# Editing a minibinder against a glyoxalase superfamily protein

The target is an actinomycete protein of the glyoxalase/bleomycin resistance protein/dioxygenase superfamily. Its site spans a helix bearing both hydrophobic and charged side chains, together with neighboring strands and loops. The starting design, a 74-residue minibinder, met this surface mainly through its first two helices.

Target sequence: MPGFHHVEVWVEDLAVARVEWGWLLTELGFERTGQWAQGETWSTHDGPYLTLTTSPNLSRREHDRSAPGVNHLAFLGGSRAQVDAVMAAASVHGWRPLYHERYPFAGGPSHYAGWLENSAGFKAEIVADED

Starting binder: MSMAAFFASRGMTEAEGREEYREARVRVLRRRMERSAASGDFDELGEIDADDYAANLTEEDLEELRALQRRLLR

Structure prediction before any mutation:
């Protein structure tokens, strides 16, 4: 079956990223399945995995999601209630809600989702997919 | 999950985990401020928003960052 095998997210600082991404990924059902000095891997039971790393090959320290490349990552968030819970807890875990005045339909009237930006400028979208 | 449960899954007390995160945030912000000053771009830290920064930083951290910003400008 086609699909992603994994995604690598290169970050400026792993201590910051492991708290911010680690919280979000845990809430979305990922588990940390590997770690080493420069990174860690987060997996679901049946889906693609995500790697966080301070790769020695970084050419720039600061992420710019408005440059050509990947603007954001969108995750399956479960029920609408689960998306709401993630969005309500995000700010104390370093994730700022985006498009708050249009929540939960900032992506359209039939697209129930929340949008978050962490301290490094990564954008994540959490999409309700179970009700 | 609670912050305590999150940090416990990593083998830390909540206090240890929050302190490590706070220190890392300050370290990254200092590096960004210093890079901005070296490149002549002095406005990136701007106004420190209470929602994002104050939730994870102490008032002492904020005062130190503001003092650093002032030194880098002049």
């Amino acid at each position: 079956m086609p699909g992603f095998h994994h995604v690598e997210v290169w970050v400026e600082d792993l201590a910051v990223a492991r708290v911010e991404w680690g919280w979000l990924l845990t809430e979305l059902g990922f588990e940390r399945t590997g770690q080493w000095a420069q990174g860690e891997t987060w997996s679901t039971h049946d889906g693609p995995y995500l790697t966080l790393t301070t790769s020695p090959n970084l050419s720039r320290r600061e992420h710019d999601r408005s440059a050509p490349g990947v603007n954001h990552l969108a995750f399956l968030g479960g029920s609408r209630a689960q998306v709401d819970a993630v969005m309500a807890a995000a700010s104390v875990h370093g994730w700022r809600p985006l498009y708050h005045e249009r929540y939960p339909f900032a992506g359209g009237p039939s697209h129930y989702a929340g949008w978050l930006e962490n301290s490094a400028g990564f954008k994540a979208e959490i999409v309700a997919d179970e009700d | 999950m609670s912050m305590a449960a999150f940090f416990a899954s990593r083998g830390m007390t909540e206090a240890e985990g929050r302190e490590e995160y706070r220190e890392a945030r300050v370290r990254v912000l200092r590096r960004r401020m210093e890079r901005s000053a070296a490149s002549g771009d002095f406005d990136e830290l701007g106004e420190i928003d209470a929602d994002d920064y104050a939730a994870n930083l102490t008032e002492e951290d904020l005062e130190e960052l503001r003092a650093l910003q002032r030194r880098l400008l002049r």

All structures and binding effects described here were computed, not measured in a laboratory. Each design made one edit to the parent sequence, meaning the best binder up to that point.

## A24F

Replacing the binder's Ala24 with phenylalanine reduced predicted binding. The alanine, in helix 2, had rested against the target's Ala15, and the variant had no reliable pose. A benzyl group may have been too bulky for such a close approach.

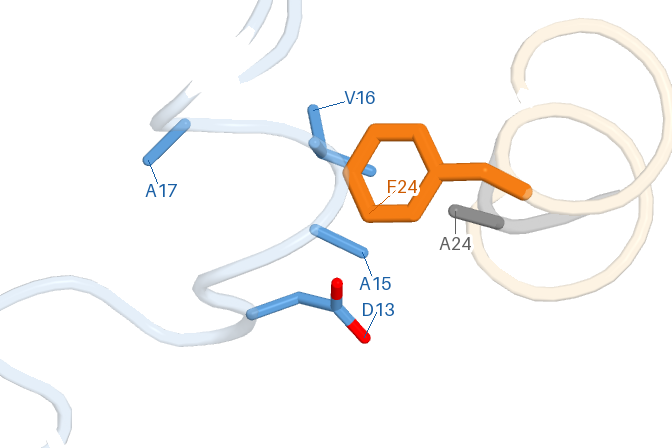
A24F overlaid on the parent's pose near target Asp13, Ala15 and Val16, with the old side chain gray, the new one orange and target residues blue. The close-ups each come from a single predicted structure, whose polar contacts are dashed; the text counts only contacts that most of the models share.

## V28Y

V28Y was predicted to diminish binding. One turn farther along helix 2, the valine had lain against the target's Asp13. With tyrosine the binder could not be placed confidently, suggesting limited room here.

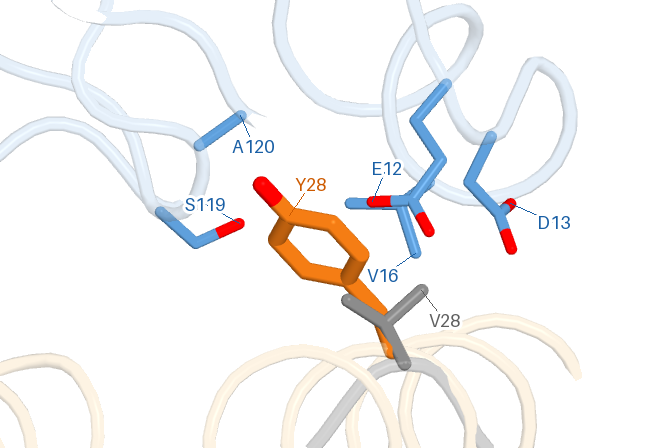
V28Y with target Asp13, Val16, Ser119 and Ala120.

## Y21Q

With glutamine in place of the binder's Tyr21, predicted binding was reduced. This helix 2 tyrosine had covered the target's Val16, Val19 and Glu20 while hydrogen bonding to the glutamate. No dependable pose emerged, perhaps because glutamine can form hydrogen bonds but lacks the ring's broad surface.

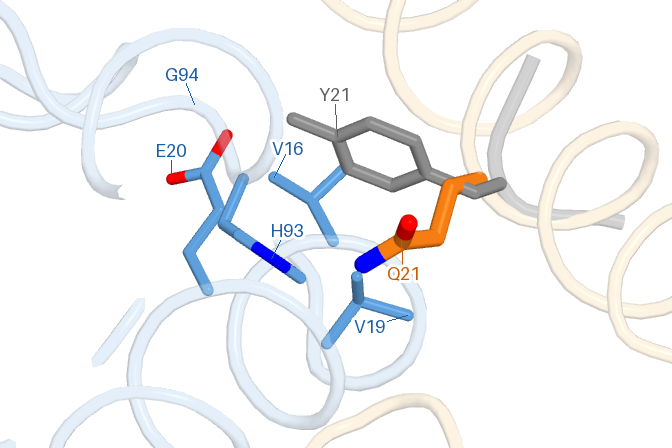
Y21Q superimposed on the parent's pose beside target Val16, Val19 and Glu20.

## Y53W

Y53W greatly improved predicted binding. The binder's Tyr53, in a loop, had made no consistent contact, whereas tryptophan lay against the target's Arg96, Glu117, Asn118 and Ser119. The larger ring probably supplied an additional anchor. The pose also shifted, bringing the binder's Glu20 onto the target's Ala15. Trp53 joined the parent sequence.

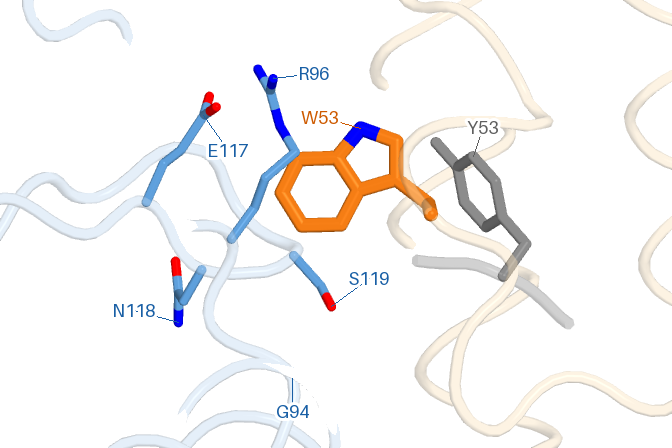
Y53W with target Arg96, Glu117, Asn118 and Ser119.

## E20L

Changing the binder's Glu20 to leucine was predicted to diminish binding sharply. Leucine might seem a natural partner for the target's Ala15, yet the variant lacked a trustworthy pose. The glutamate's modest contact did not explain so large a loss.

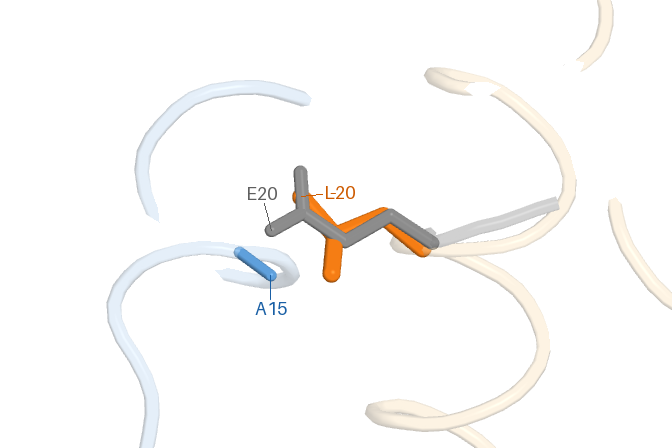
E20L overlaid on the parent's pose next to target Ala15.

## R10Y

Predicted binding improved greatly with R10Y, in helix 1. The arginine had placed a positive charge near the target's Arg18. Tyrosine instead nestled against the target's Arg18, Arg32, Gln35 and Glu40, hydrogen bonding to Arg32 and Glu40, and the binder's Ser9 gained a hydrogen bond to that same Arg32. Relief of repulsion and the new contacts probably both contributed. The edit was carried forward.

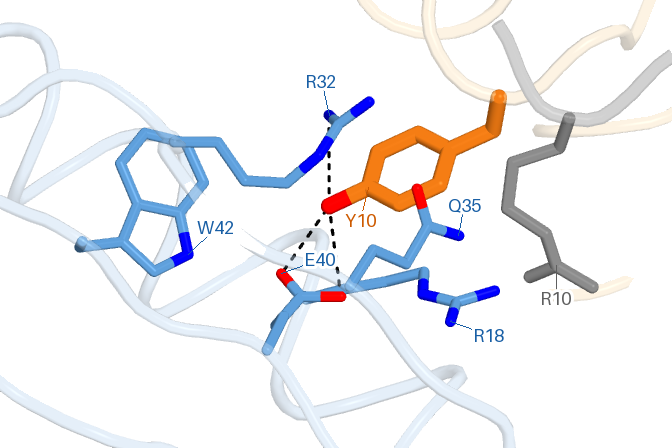
R10Y among target Arg18, Arg32, Gln35 and Glu40.

## E47R

E47R left predicted binding essentially unchanged. Neither glutamate nor arginine at this helix 3 position held a steady contact with the target, and gains elsewhere came with losses. The parent sequence kept Glu47.

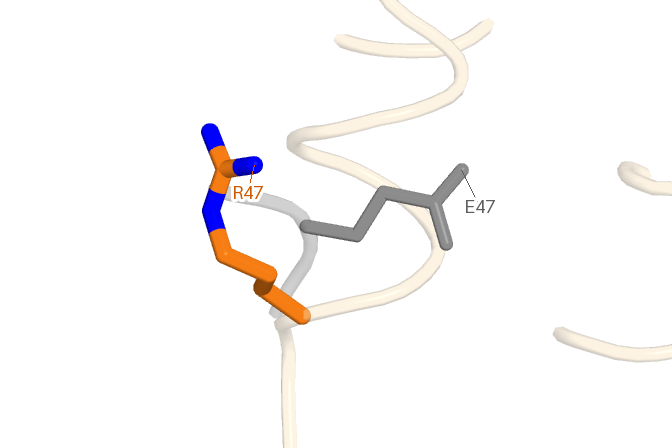
E47R with the parent laid onto the variant's pose, where no target residue is near enough to be drawn.

## R25M

R25M was predicted to boost binding. In helix 2, the arginine had formed a salt bridge with the target's Glu20 and a hydrogen bond to its Ser119. Methionine gave up both but stayed against Ser119, while the binder's Trp53 gained contact with the target's Gly94. A flexible, uncharged side chain may have fitted here at a lower cost in shed water. Met25 was retained.

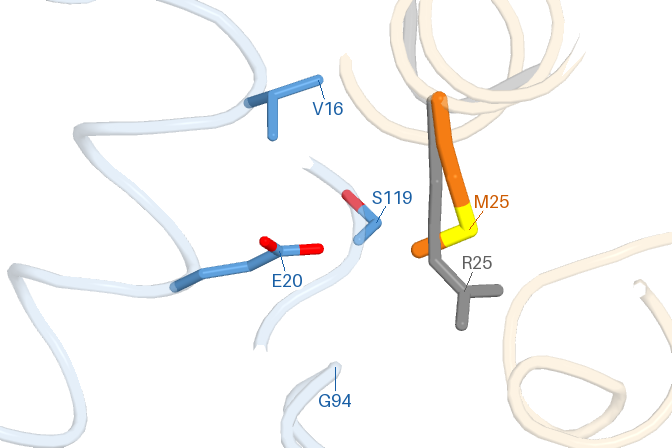
R25M with target Val16, Glu20, Gly94 and Ser119.

## R31E

Reversing the charge of the binder's Arg31, in helix 2, reduced predicted binding. The arginine had touched the target's Glu62 and formed a salt bridge with its Glu12. Glutamate put a negative charge near Glu12 instead, probably turning attraction into repulsion.

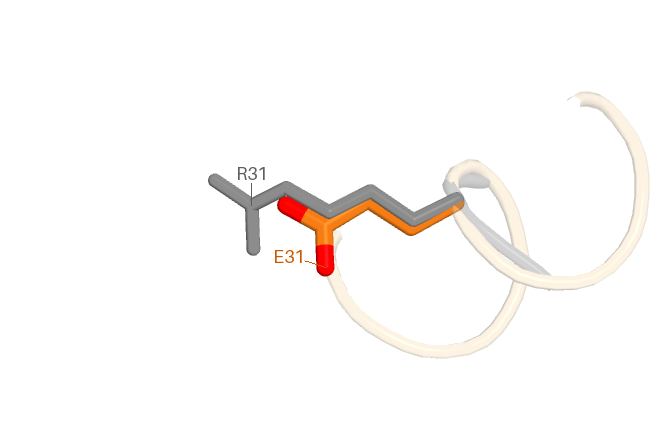
R31E with the parent laid onto the variant's pose and no target residue within drawing range.

## Y10M

Predicted binding was reduced by Y10M. Methionine still touched the target's Arg18 and Arg32, but lost Gln35, Glu40 and the tyrosine's hydrogen bonds. The hydrogen bond from the binder's Ser9 also disappeared. Removing the original positive charge therefore seemed to be only part of tyrosine's advantage.

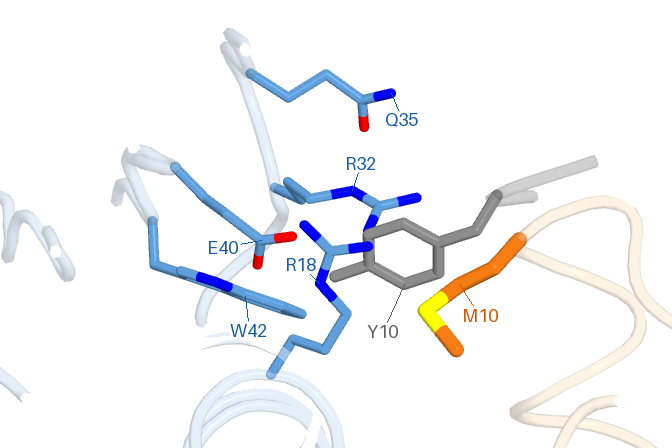
Y10M with target Arg18, Arg32, Gln35 and Glu40.

## E47R with Met25 present

Made again, now in the parent sequence carrying Met25, E47R improved predicted binding. Glu47 had no stable contact, but Arg47 formed a backbone hydrogen bond with the target's Arg96. It also brought positive charge near the target's Arg65 and Arg96, so the contacts explained the gain only partly. An edit's effect can thus depend on the rest of the sequence. This time Arg47 was kept.

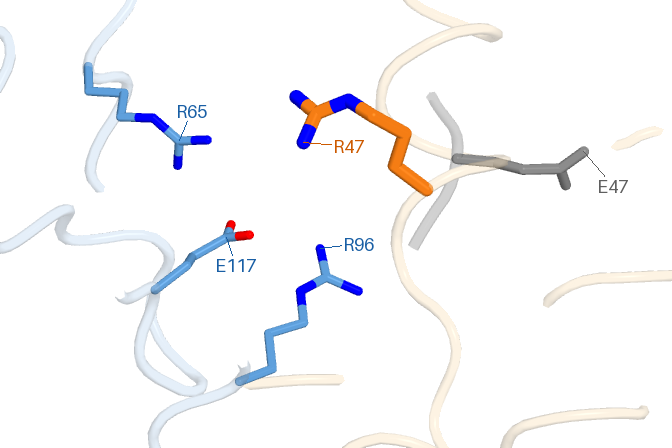
E47R with target Arg65, Arg96 and Glu117.

## R32N

R32N was predicted to diminish binding severely. The binder's Arg32, in helix 2, had by now moved to form a salt bridge with the target's Glu117, hydrogen bond to the Ser119 backbone and lie against Ala120. Asparagine merely grazed the target's Glu12, presumably lacking the length and charge to take over.

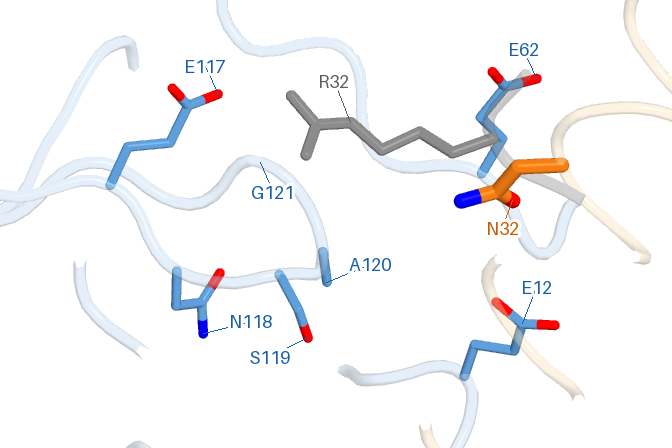
R32N with target Glu12, Glu117, Ser119 and Ala120.

## A24D

Aspartate in place of the binder's Ala24 reduced predicted binding. The alanine now only brushed the target's Asp13, Ala15 and Val16, whereas aspartate pressed against Val16. A carboxylate is poorly suited to a hydrophobic neighbor. Together with A24F, this suggested a preference for a small, neutral residue.

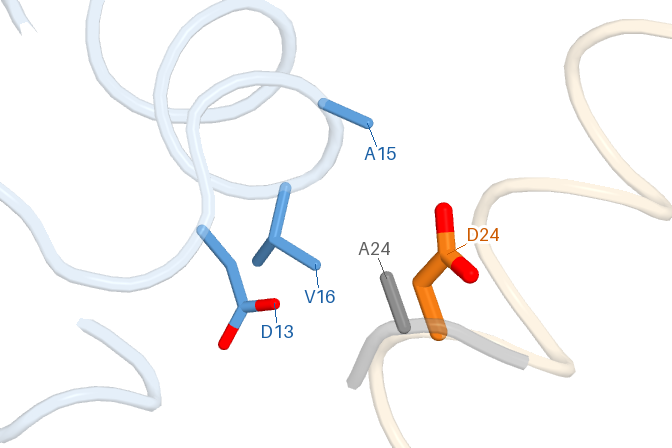
A24D beside target Asp13, Ala15 and Val16.

## R32Y

With R32Y, predicted binding was greatly reduced. Tyrosine made no lasting contact, and the binder's Trp53 lost its hydrogen bond to the backbone of the target's Gly94. Since neither a small amide nor a large ring could substitute, arginine's combination of reach and charge was probably what mattered.

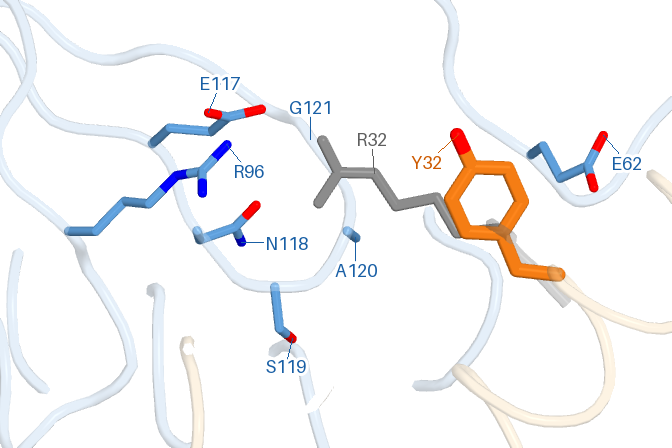
R32Y with target Glu117, Ser119 and Ala120.

## W53R

W53R caused a large reduction in predicted binding. Tryptophan had hydrogen bonded to the target's Gly94 backbone and lain against Gly94, Arg96, Asn118 and Ser119. Arginine found no steady partner, and the binder's Val28 and Leu29 also lost contacts. Like the original tyrosine, it apparently could not match the indole's broad face and well-placed NH group.

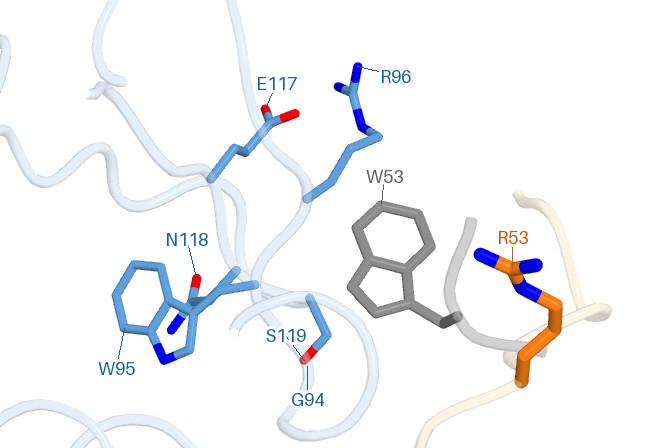
W53R with target Gly94, Arg96, Asn118 and Ser119.

## R35Q

The helix 2 edit R35Q was predicted to diminish binding. Glutamine preserved the contact with the target's Glu62 and removed a like charge near its Arg60, so the contacts offered no clear explanation. Arginine may have benefited from a general attraction to nearby acidic residues.

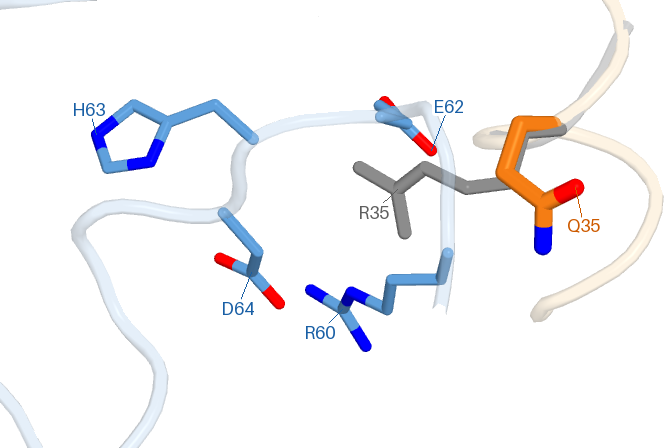
R35Q with target Arg60, Glu62, His63 and Asp64.

## What the target wants from a binder

The best design combined R10Y, R25M, E47R and Y53W. Its predicted binding was greatly improved over the start, and its interface was modelled with confidence.

Final binder: MSMAAFFASYGMTEAEGREEYREAMVRVLRRRMERSAASGDFDELGRIDADDWAANLTEEDLEELRALQRRLLR

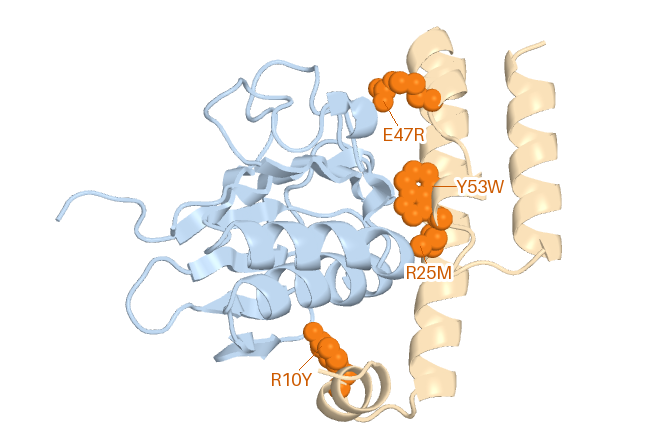
The final complex, with the target pale blue, the binder pale orange and the side chains that differ from the start as orange spheres.

The predictions favor three aromatic anchors on the binder, each combining surface contact with hydrogen bonding. Tyr10 fits among the target's Arg18, Arg32, Gln35 and Glu40; Tyr21 covers its Val16, Val19 and Glu20; and Trp53 sits against its Gly94, Arg96, Asn118 and Ser119.

Along binder helix 2, they favor arginine at position 32, facing the target's Glu117, and at positions 31 and 35, near its Glu12 and Glu62. Compact, neutral residues suit binder positions 24 and 28, and methionine is preferred to arginine at 25. Less clearly explained are the preferences for the binder's Glu20 over leucine and for Arg47, which helped only with Met25 present.

The predictions argue against large rings at binder positions 24 and 28, negative charge at 24 or 31, arginine at 10 or 53, and trading the aromatic anchors or the binder's Arg32 for side chains that cannot reproduce their contacts.